Helical minibinders against a bacterial DUF1573 domain

A valine on one of the target's strands sits at the middle of the site, a small nonpolar side chain among threonines and loop residues. The target is a bacterial DUF1573 domain-containing protein, and the binder is a 64-residue pair of helices. All complexes are models and all outcomes are predictions drawn from them, with nothing measured.

Target sequence: MKSIMTMFVIASLAFSASAQDAKKTEKGKKQPTEKAAKSQKQTQPITFKTLVIDRPNIAYGADETFTFEFKNTGKTPIIISNVQTSCGCTTADKPSEPVQPGKSSKISVKYDTKRVGDFTKTITVTTNVGDPVVLTIKGKVAPDGGSTAPTAPAH

Starting binder: SDIRKIMKKIAEILIEILIMLQEMMQRIRRNGLKNKKDKRIYRILKIIFLIVLEILQAIEKALD

Modelled complex:
Amino acid sequence: MKSIMTMFVIASLAFSASAQDAKKTEKGKKQPTEKAAKSQKQTQPITFKTLVIDRPNIAYGADETFTFEFKNTGKTPIIISNVQTSCGCTTADKPSEPVQPGKSSKISVKYDTKRVGDFTKTITVTTNVGDPVVLTIKGKVAPDGGSTAPTAPAH
Amino acid sequence: SDIRKIMKKIAEILIEILIMLQEMMQRIRRNGLKNKKDKRIYRILKIIFLIVLEILQAIEKALD
């Protein structure tokens, strides 16, 4: 009786000690402590020369293109992922290729100049590098036949 | 029909507010965000800008 119990206890101890030592050498996941150039204060590495274009004297049916120039002032390529207009009367053209650091490009916006009167329209530009940028076109389209032809009625 | 006219007026006002906010944010960023106060102001303006943009987009969708 006594010898059987002693053998059982010894076998348990040997097994436990061996297994515990081997398992502790497993490669722990060390999160890289990158040298954070966390000094990036710039929230928008895309820099537009202007955010608003106002053209108060547009002829009816004119081919008006609003060109928003921008520069990549960051260190990574800029991809324009989406350009959303506020209505179907406005169309926008974006560069299909990434814009390299230090390079400039443009977003071209056309307005339907058969829509007479004052307008204010927004274009929301979504990029891979920050918050959306809202561009604004404003202006006034003159009536059909030129602004000078139909003056006041004859007296 | 009067509700649509009011919504269009509100949309125009919101667009002007967005223009102002973006110009203020650009100006502060151009100054370099040198201290904690300027960084905090920039974050607040960004939050306001995003809220106003969401509201404007909702109004423009409703006017469609």
């Amino acid at each position: 009786m006594k010898s059987i119990m002693t053998m059982f206890v010894i076998a348990s101890l040997a097994f436990s000690a061996s297994a515990q030592d081997a398992k502790k050498t497993e490669k722990g996941k060390k999160q890289p402590t990158e040298k954070a150039a966390k000094s990036q204060k710039q929230t928008q590495p895309i820099t537009f020369k202007t955010l608003v274009i106002d053209r108060p004297n547009i002829a009816y049916g004119a081919d008006e293109t609003f060109t928003f120039e921008f520069k990549n002032t960051g260190k990574t390529p800029i991809i324009i992922s989406n350009v959303q207009t506020s209505c179907g009367c406005t169309t926008a053209d974006k560069p299909s290729e990434p814009v390299q650091p230090g390079k400039s490009s443009k977003i071209s916006v056309k307005y339907d100049t058969k829509r007479v009167g004052d307008f204010t329209k927004t274009i929301t530009v979504t990029t891979n590098v920050g918050d959306p940028v809202v561009l604004t076109i404003k202006g006034k389209v003159a009536p059909d036949g030129g602004s000078t032809a139909p003056t006041a009625p004859a007296h | 029909s009067d509700i649509r006219k009011i919504m269009k007026k509100i949309a125009e006002i919101l667009i002007e507010i967005l223009i102002m906010l973006q110009e203020m944010m650009q100006r502060i960023r151009r100054n370099g965000l040198k201290n904690k106060k300027d960084k905090r102001i920039y974050r607040i303006l960004k939050i306001i800008f995003l809220i106003v943009l969401e509201i404007l987009q909702a109004i423009e969708k409703a006017l469609d």

That valine is Val134, and the starting binder meets it with Gln22 from the first helix and Phe49 and Leu53 from the second. Binder Ile15 rests on target Thr120 and Thr122, Ile19 on Val52 and Thr136, and Arg29 on Gln44. Binder Glu16 and Lys46 form salt bridges with target Lys138 and Asp131, respectively. Each design is compared with the parent, the best sequence up to that point.

The first design, E16R/K39S/Q57I, is predicted to weaken binding. Reversing the charge at binder position 16 removes the salt bridge to target Lys138, while Ile57 loses the glancing contact that glutamine makes with target Thr124. Position 39 has no stable contact either way. Either loss could contribute, and the starting sequence remains the parent.

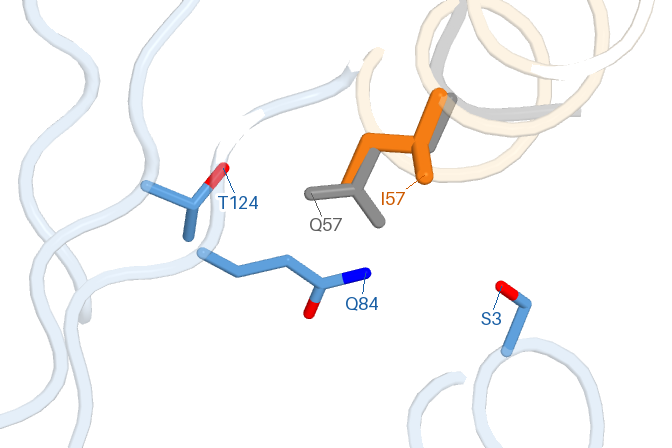
Q57I near target Gln84 and Thr124, with the old side chain gray, the new one orange and target residues blue. Dashes in these pictures mark polar contacts in a single prediction; a bond that most other predictions lack is treated as absent in the text.

K46R is predicted to strengthen binding. On the second helix, both lysine and arginine lie against target Asp131 and form a salt bridge with it, although the binder shifts. Arginine's flat guanidinium group can offer a carboxylate two hydrogen bonds at once, which may explain the gain. This design becomes the parent.

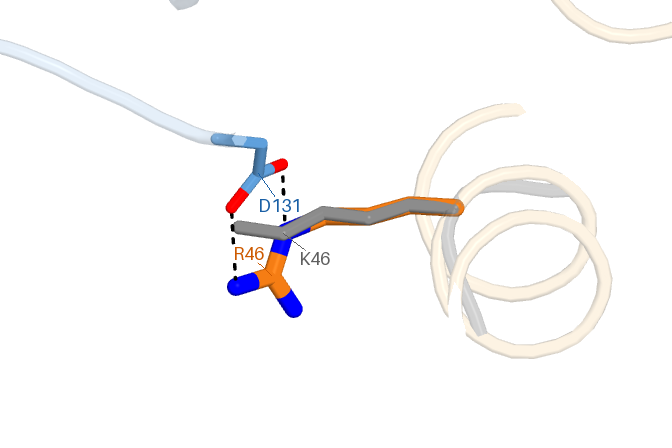
K46R beside target Asp131.

K36M/I41L/I55A scores about level with the parent. None of these second-helix positions holds a lasting contact with the target before or after mutation, consistent with the neutral result. The mutations are not kept.

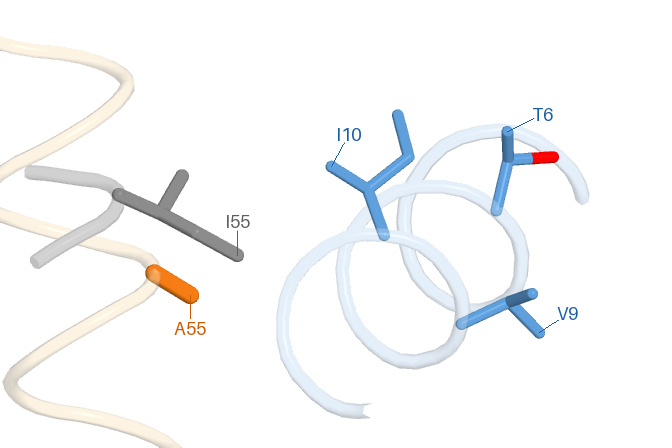
I55A with target Thr6, Val9 and Ile10.

Q22W/Q26D/L56I ranks worse. Binder Gln22 lies against target Leu51 and Val134 and hydrogen bonds to the Val134 backbone. Tryptophan gives up Val134 and settles on target Gln44, Leu51 and Val133, with the binder in a different pose. Binder Asp26 gains a hydrogen bond to Gln44, and position 56 still only grazes target Thr122. The new contacts apparently do not make up for the lost hold on the strand backbone.

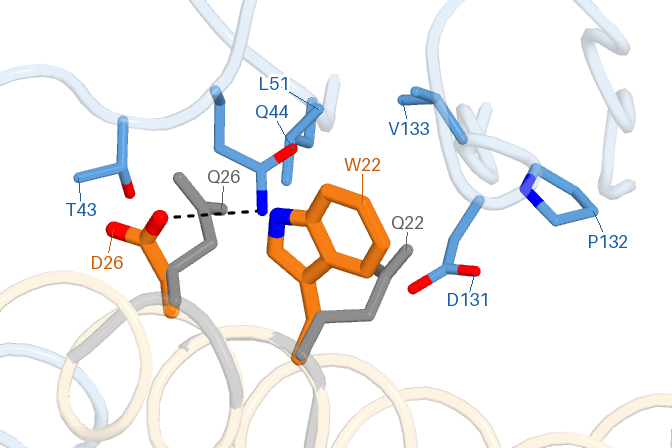
Q22W/Q26D among target Gln44, Leu51 and Val133.

R46H, alone, is predicted to be very harmful. Histidine still touches target Asp131 and hydrogen bonds to it, but the salt bridge disappears. Since histidine is shorter and mostly uncharged at neutral pH, the comparison suggests that this aspartate needs a positive charge with enough reach.

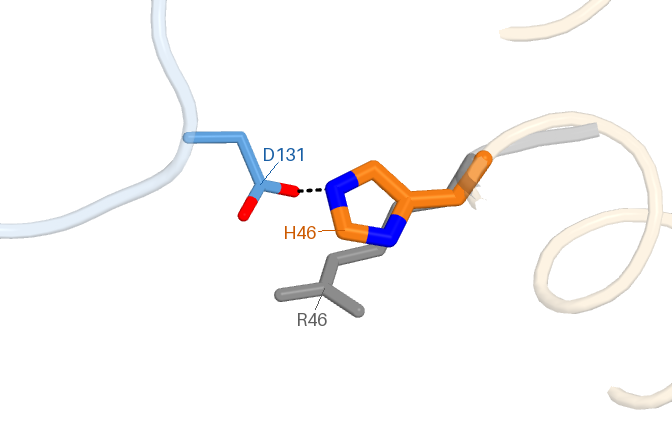
R46H beside target Asp131.

I19V/R46K/I55M scores far below the parent. Binder Val19, one carbon smaller than isoleucine, keeps target Val52 but loses Thr136. Lys46 retains only the salt bridge to target Asp131, Met55 makes no stable contact, and the bridge from binder Glu16 to target Lys138 breaks. Undoing the helpful K46R probably accounts for part of the drop, and thinner packing at position 19 may add to it.

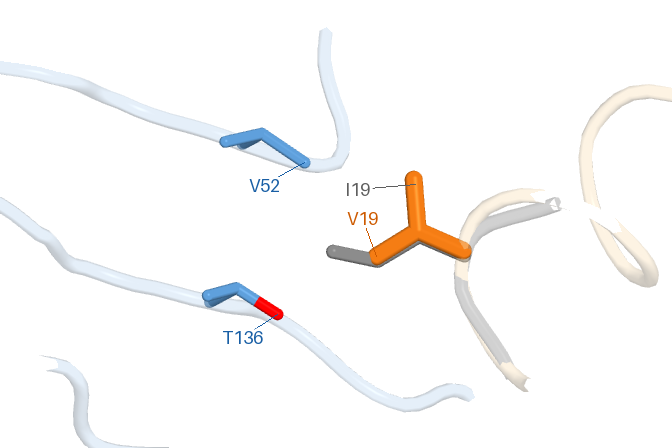
I19V with target Val52 and Thr136.

I19K/R29K/Q57E is predicted to weaken binding greatly. Binder Lys19 abandons target Val52 and Thr136, a patch with no charge to reward it, and Lys29 only brushes Gln44 and nearby residues. Binder Gln22 loses its packing on Val134, and the Glu16 salt bridge goes too. The second helix gains hydrogen bonds, from Glu57, Tyr42 and Glu60 to target Thr124, Asp131 and Ser86, but these seem not to offset the loosening of the first.

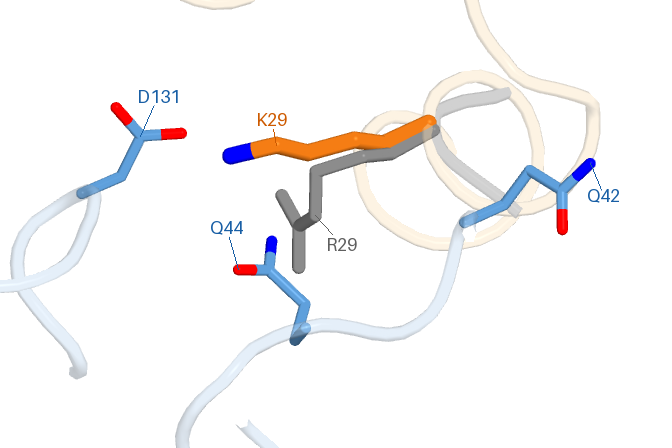
R29K near target Gln42, Gln44 and Asp131.

E16K/R29Y/Y42K is inferior by the score. Binder Tyr29 spreads over target Thr43, Gln44 and Pro45, but Lys42 loses the tyrosine's contact with Thr43, and Lys16 cannot pair with target Lys138. As the binder shifts, its Ile15, Ile19 and Phe49 slip off target Thr120, Thr136 and Val134. Extra contact at the edge thus comes with losses in the center.

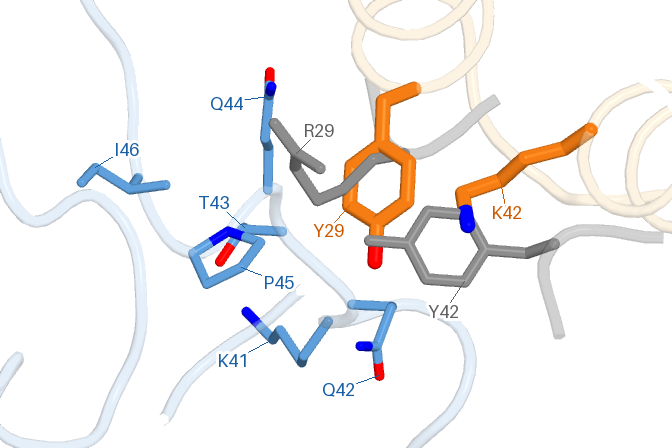
R29Y/Y42K beside target Thr43, Gln44 and Pro45.

The single mutation L18W ranks far worse. Leu18, on the first helix, just reaches target Val134, whereas with tryptophan the binder has no reliably modeled placement, so no new contacts can be assigned. A plausible reading is that the indole ring is too large for the space beside the valine.

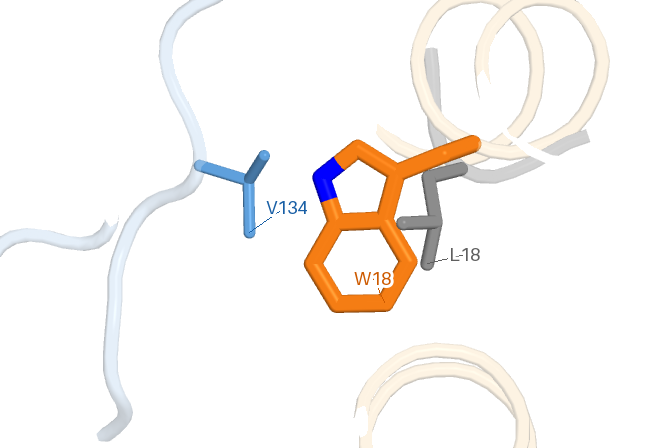
L18W near target Val134, with the variant superposed on the parent's pose.

K37R/I41R/E54K is predicted to be harmless, though no help. The three second-helix positions stay free of persistent target contacts, and the added positive charge finds no lasting partner. The parent is unchanged.

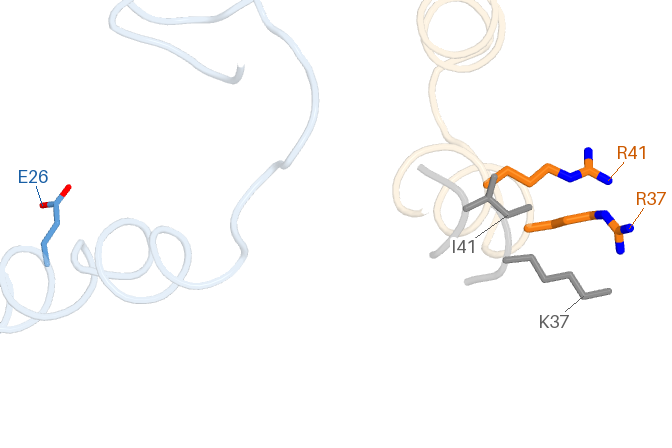
K37R/I41R with target Glu26.

I19H/I55T/E60Y scores below the parent. Binder His19 contacts target Leu51, Val52, Val134 and Thr136 and hydrogen bonds to Thr136, and binder Leu18 moves onto Val134. Tyr60 rests on target Ser86, Thr55 has no stable contact, and the Glu16 salt bridge is lost. The richer contacts do not explain the decline, and no one mutation can be blamed.

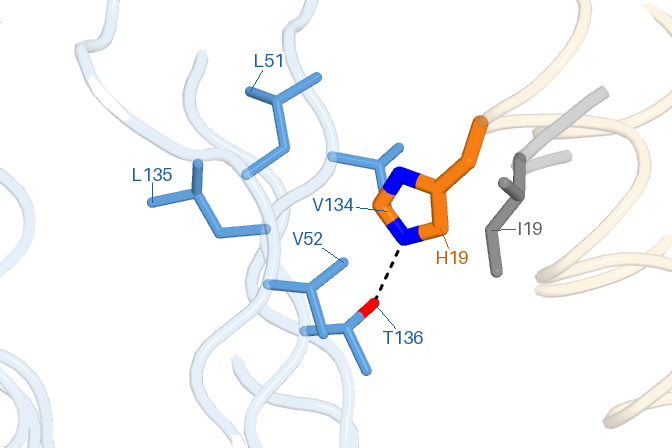
I19H among target Leu51, Val52, Val134 and Thr136.

I51L/A58G/D64E ranks about the same as the parent. Binder positions 51 and 58, in the second helix, and 64, at the chain's end, make no sustained target contact in either model. The changes are not carried forward.

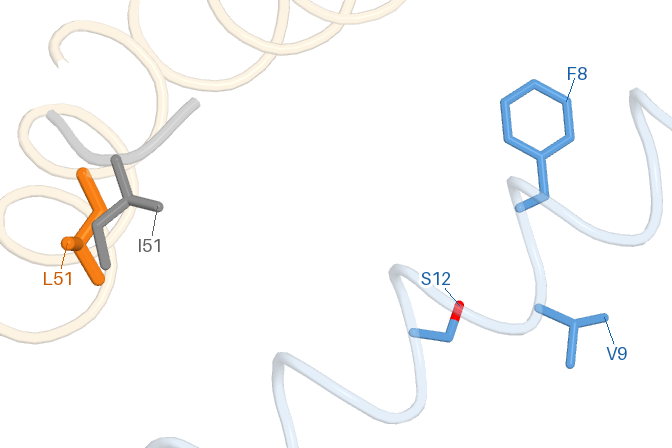
I51L with target Phe8, Val9 and Ser12.

Y42R/F49I/E60P is predicted to be strongly harmful. Binder Arg42 loses target Thr43, Ile49 fails to reach Val134 as the phenyl ring does, and Pro60 loses glutamate's light contacts with Ser86 and Thr122. Proline may also distort the end of the helix. Binder Leu18 closes on Val134, but all three mutated positions have disengaged, and their costs cannot be separated.

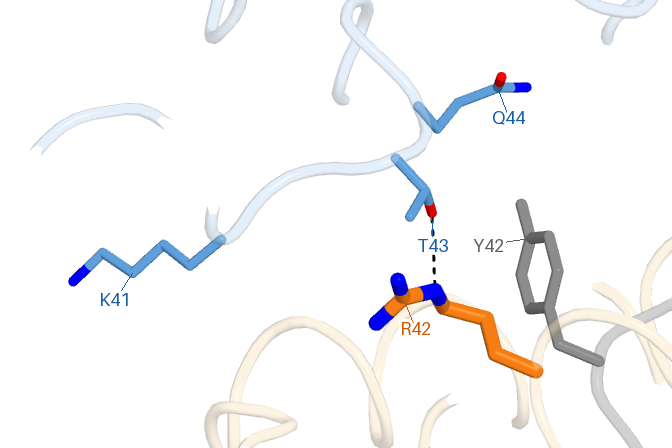
Y42R near target Lys41, Thr43 and Gln44.

Y42W/A58L/E60T ranks worse than the parent. Binder Trp42 does not retain the contact with target Thr43, so an aromatic ring alone seems insufficient there. The shorter Thr60 skims target Ser86 and no longer reaches Thr122, while Leu58 makes no stable contact.

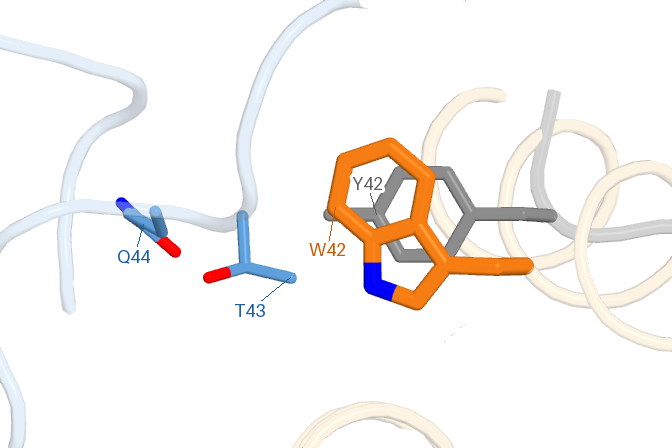
Y42W near target Thr43 and Gln44.

L18V/I19H/I59L is superior by the score. Binder Val18 sits against target Val134, which leucine only skims in the parent. His19 covers target Leu51 and Val52 and hydrogen bonds to Thr136, its ring offering both a flat face and a polar nitrogen. Leu59 has no stable contact. The binder shifts, bringing its Glu60 onto target Thr122 and its Asp64 onto Cys87, while the Glu16 salt bridge, the Gln22 contact with Leu51 and the Arg29 contact with Gln44 are lost. That bridge is evidently dispensable in this pose. Because His19 also appears in a poorer design, the gain belongs to the combination, which becomes the parent.

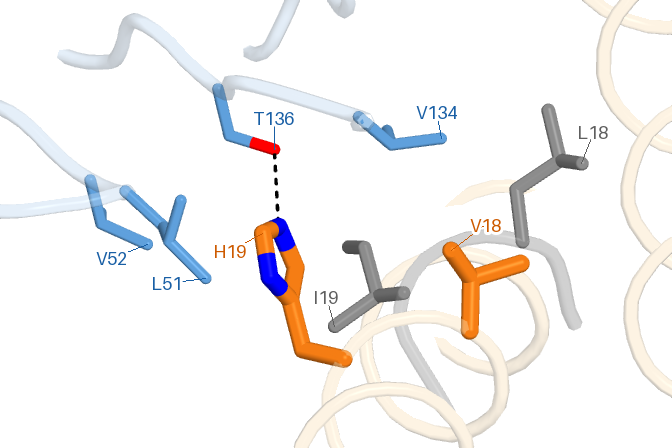
L18V/I19H with target Leu51, Val52, Val134 and Thr136.

I51M/Q57S/D64I is predicted to weaken binding sharply. In the new parent, binder Asp64 touches target Cys87, hydrogen bonds to the Gly88 backbone and forms a salt bridge with Arg115. Isoleucine keeps only Cys87. Ser57 loses glutamine's hydrogen bond to target Thr124 and merely grazes Gln84, and position 51 remains uninvolved. Binder Arg29 regains target Gln44, but the loss of polar anchors is the likely cost.

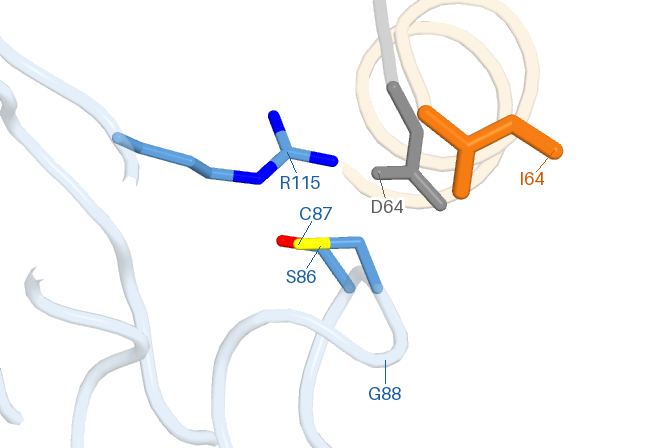
D64I with target Ser86, Cys87, Gly88 and Arg115.

M7K/Q26A/L56V scores above the parent. Binder position 7 has no stable contact, while the smaller Ala26 and Val56 still lightly touch target Gln44 and Thr122, so the mutated side chains do not explain the gain directly. The binder shifts, letting its Lys8 hydrogen bond to the target Asp118 backbone and its His19 reach Leu135, although its Arg4 comes near the similarly charged target Arg115. Trimming side chains may let the helices settle more closely. All three mutations are kept.

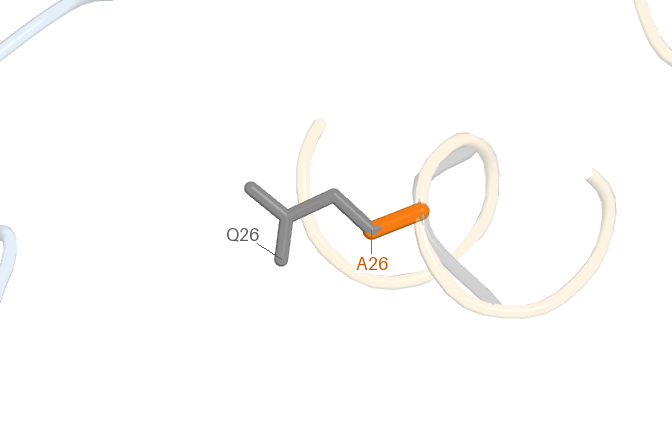
Q26A, with no target residue near enough to be drawn.

This last design is the best overall, carrying M7K/L18V/I19H/Q26A/K46R/L56V/I59L. It ranks far better than the start, and its interface is modeled with confidence.

Final binder: SDIRKIKKKIAEILIEIVHMLQEMMARIRRNGLKNKKDKRIYRILRIIFLIVLEIVQALEKALD

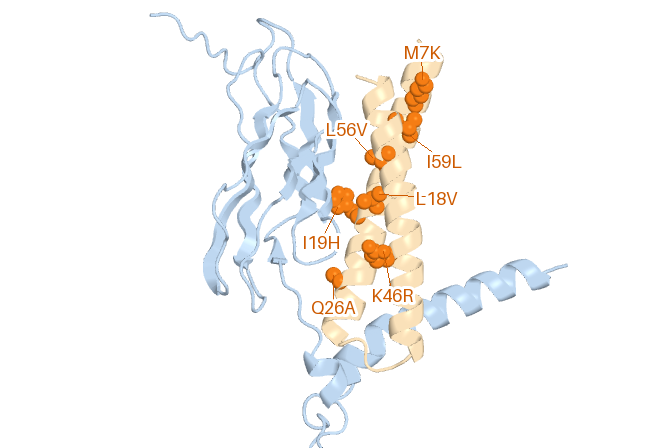
The final complex, with the target pale blue, the binder pale orange and side chains that differ from the start as orange spheres.

The predictions favor a binder that surrounds target Val134 with fitted nonpolar side chains, here Val18, Phe49 and Leu53, while Gln22 hydrogen bonds to its backbone. Alongside, binder Ile15 covers target Thr122 and Thr136. Position 19 does best in designs that reach both target Val52 and Thr136, with isoleucine or, in a suitable background, histidine.

Around this center the models favor matched polar groups. The clearest case is arginine at binder position 46 against target Asp131, supported by Tyr42. At the other end, binder Gln57 and Glu60 hydrogen bond to target Thr124, Ser86 and Thr122, and an acidic residue at 64 engages Arg115 and the Gly88 backbone.

The predictions argue most directly against tryptophan at binder position 18 and histidine at 46. From combined mutations, and so less certainly, they also disfavor tryptophan at 22, valine or lysine at 19, a positive charge at 16, replacement of Tyr42, Phe49 or Glu60, and loss of the polar groups at 57 and 64.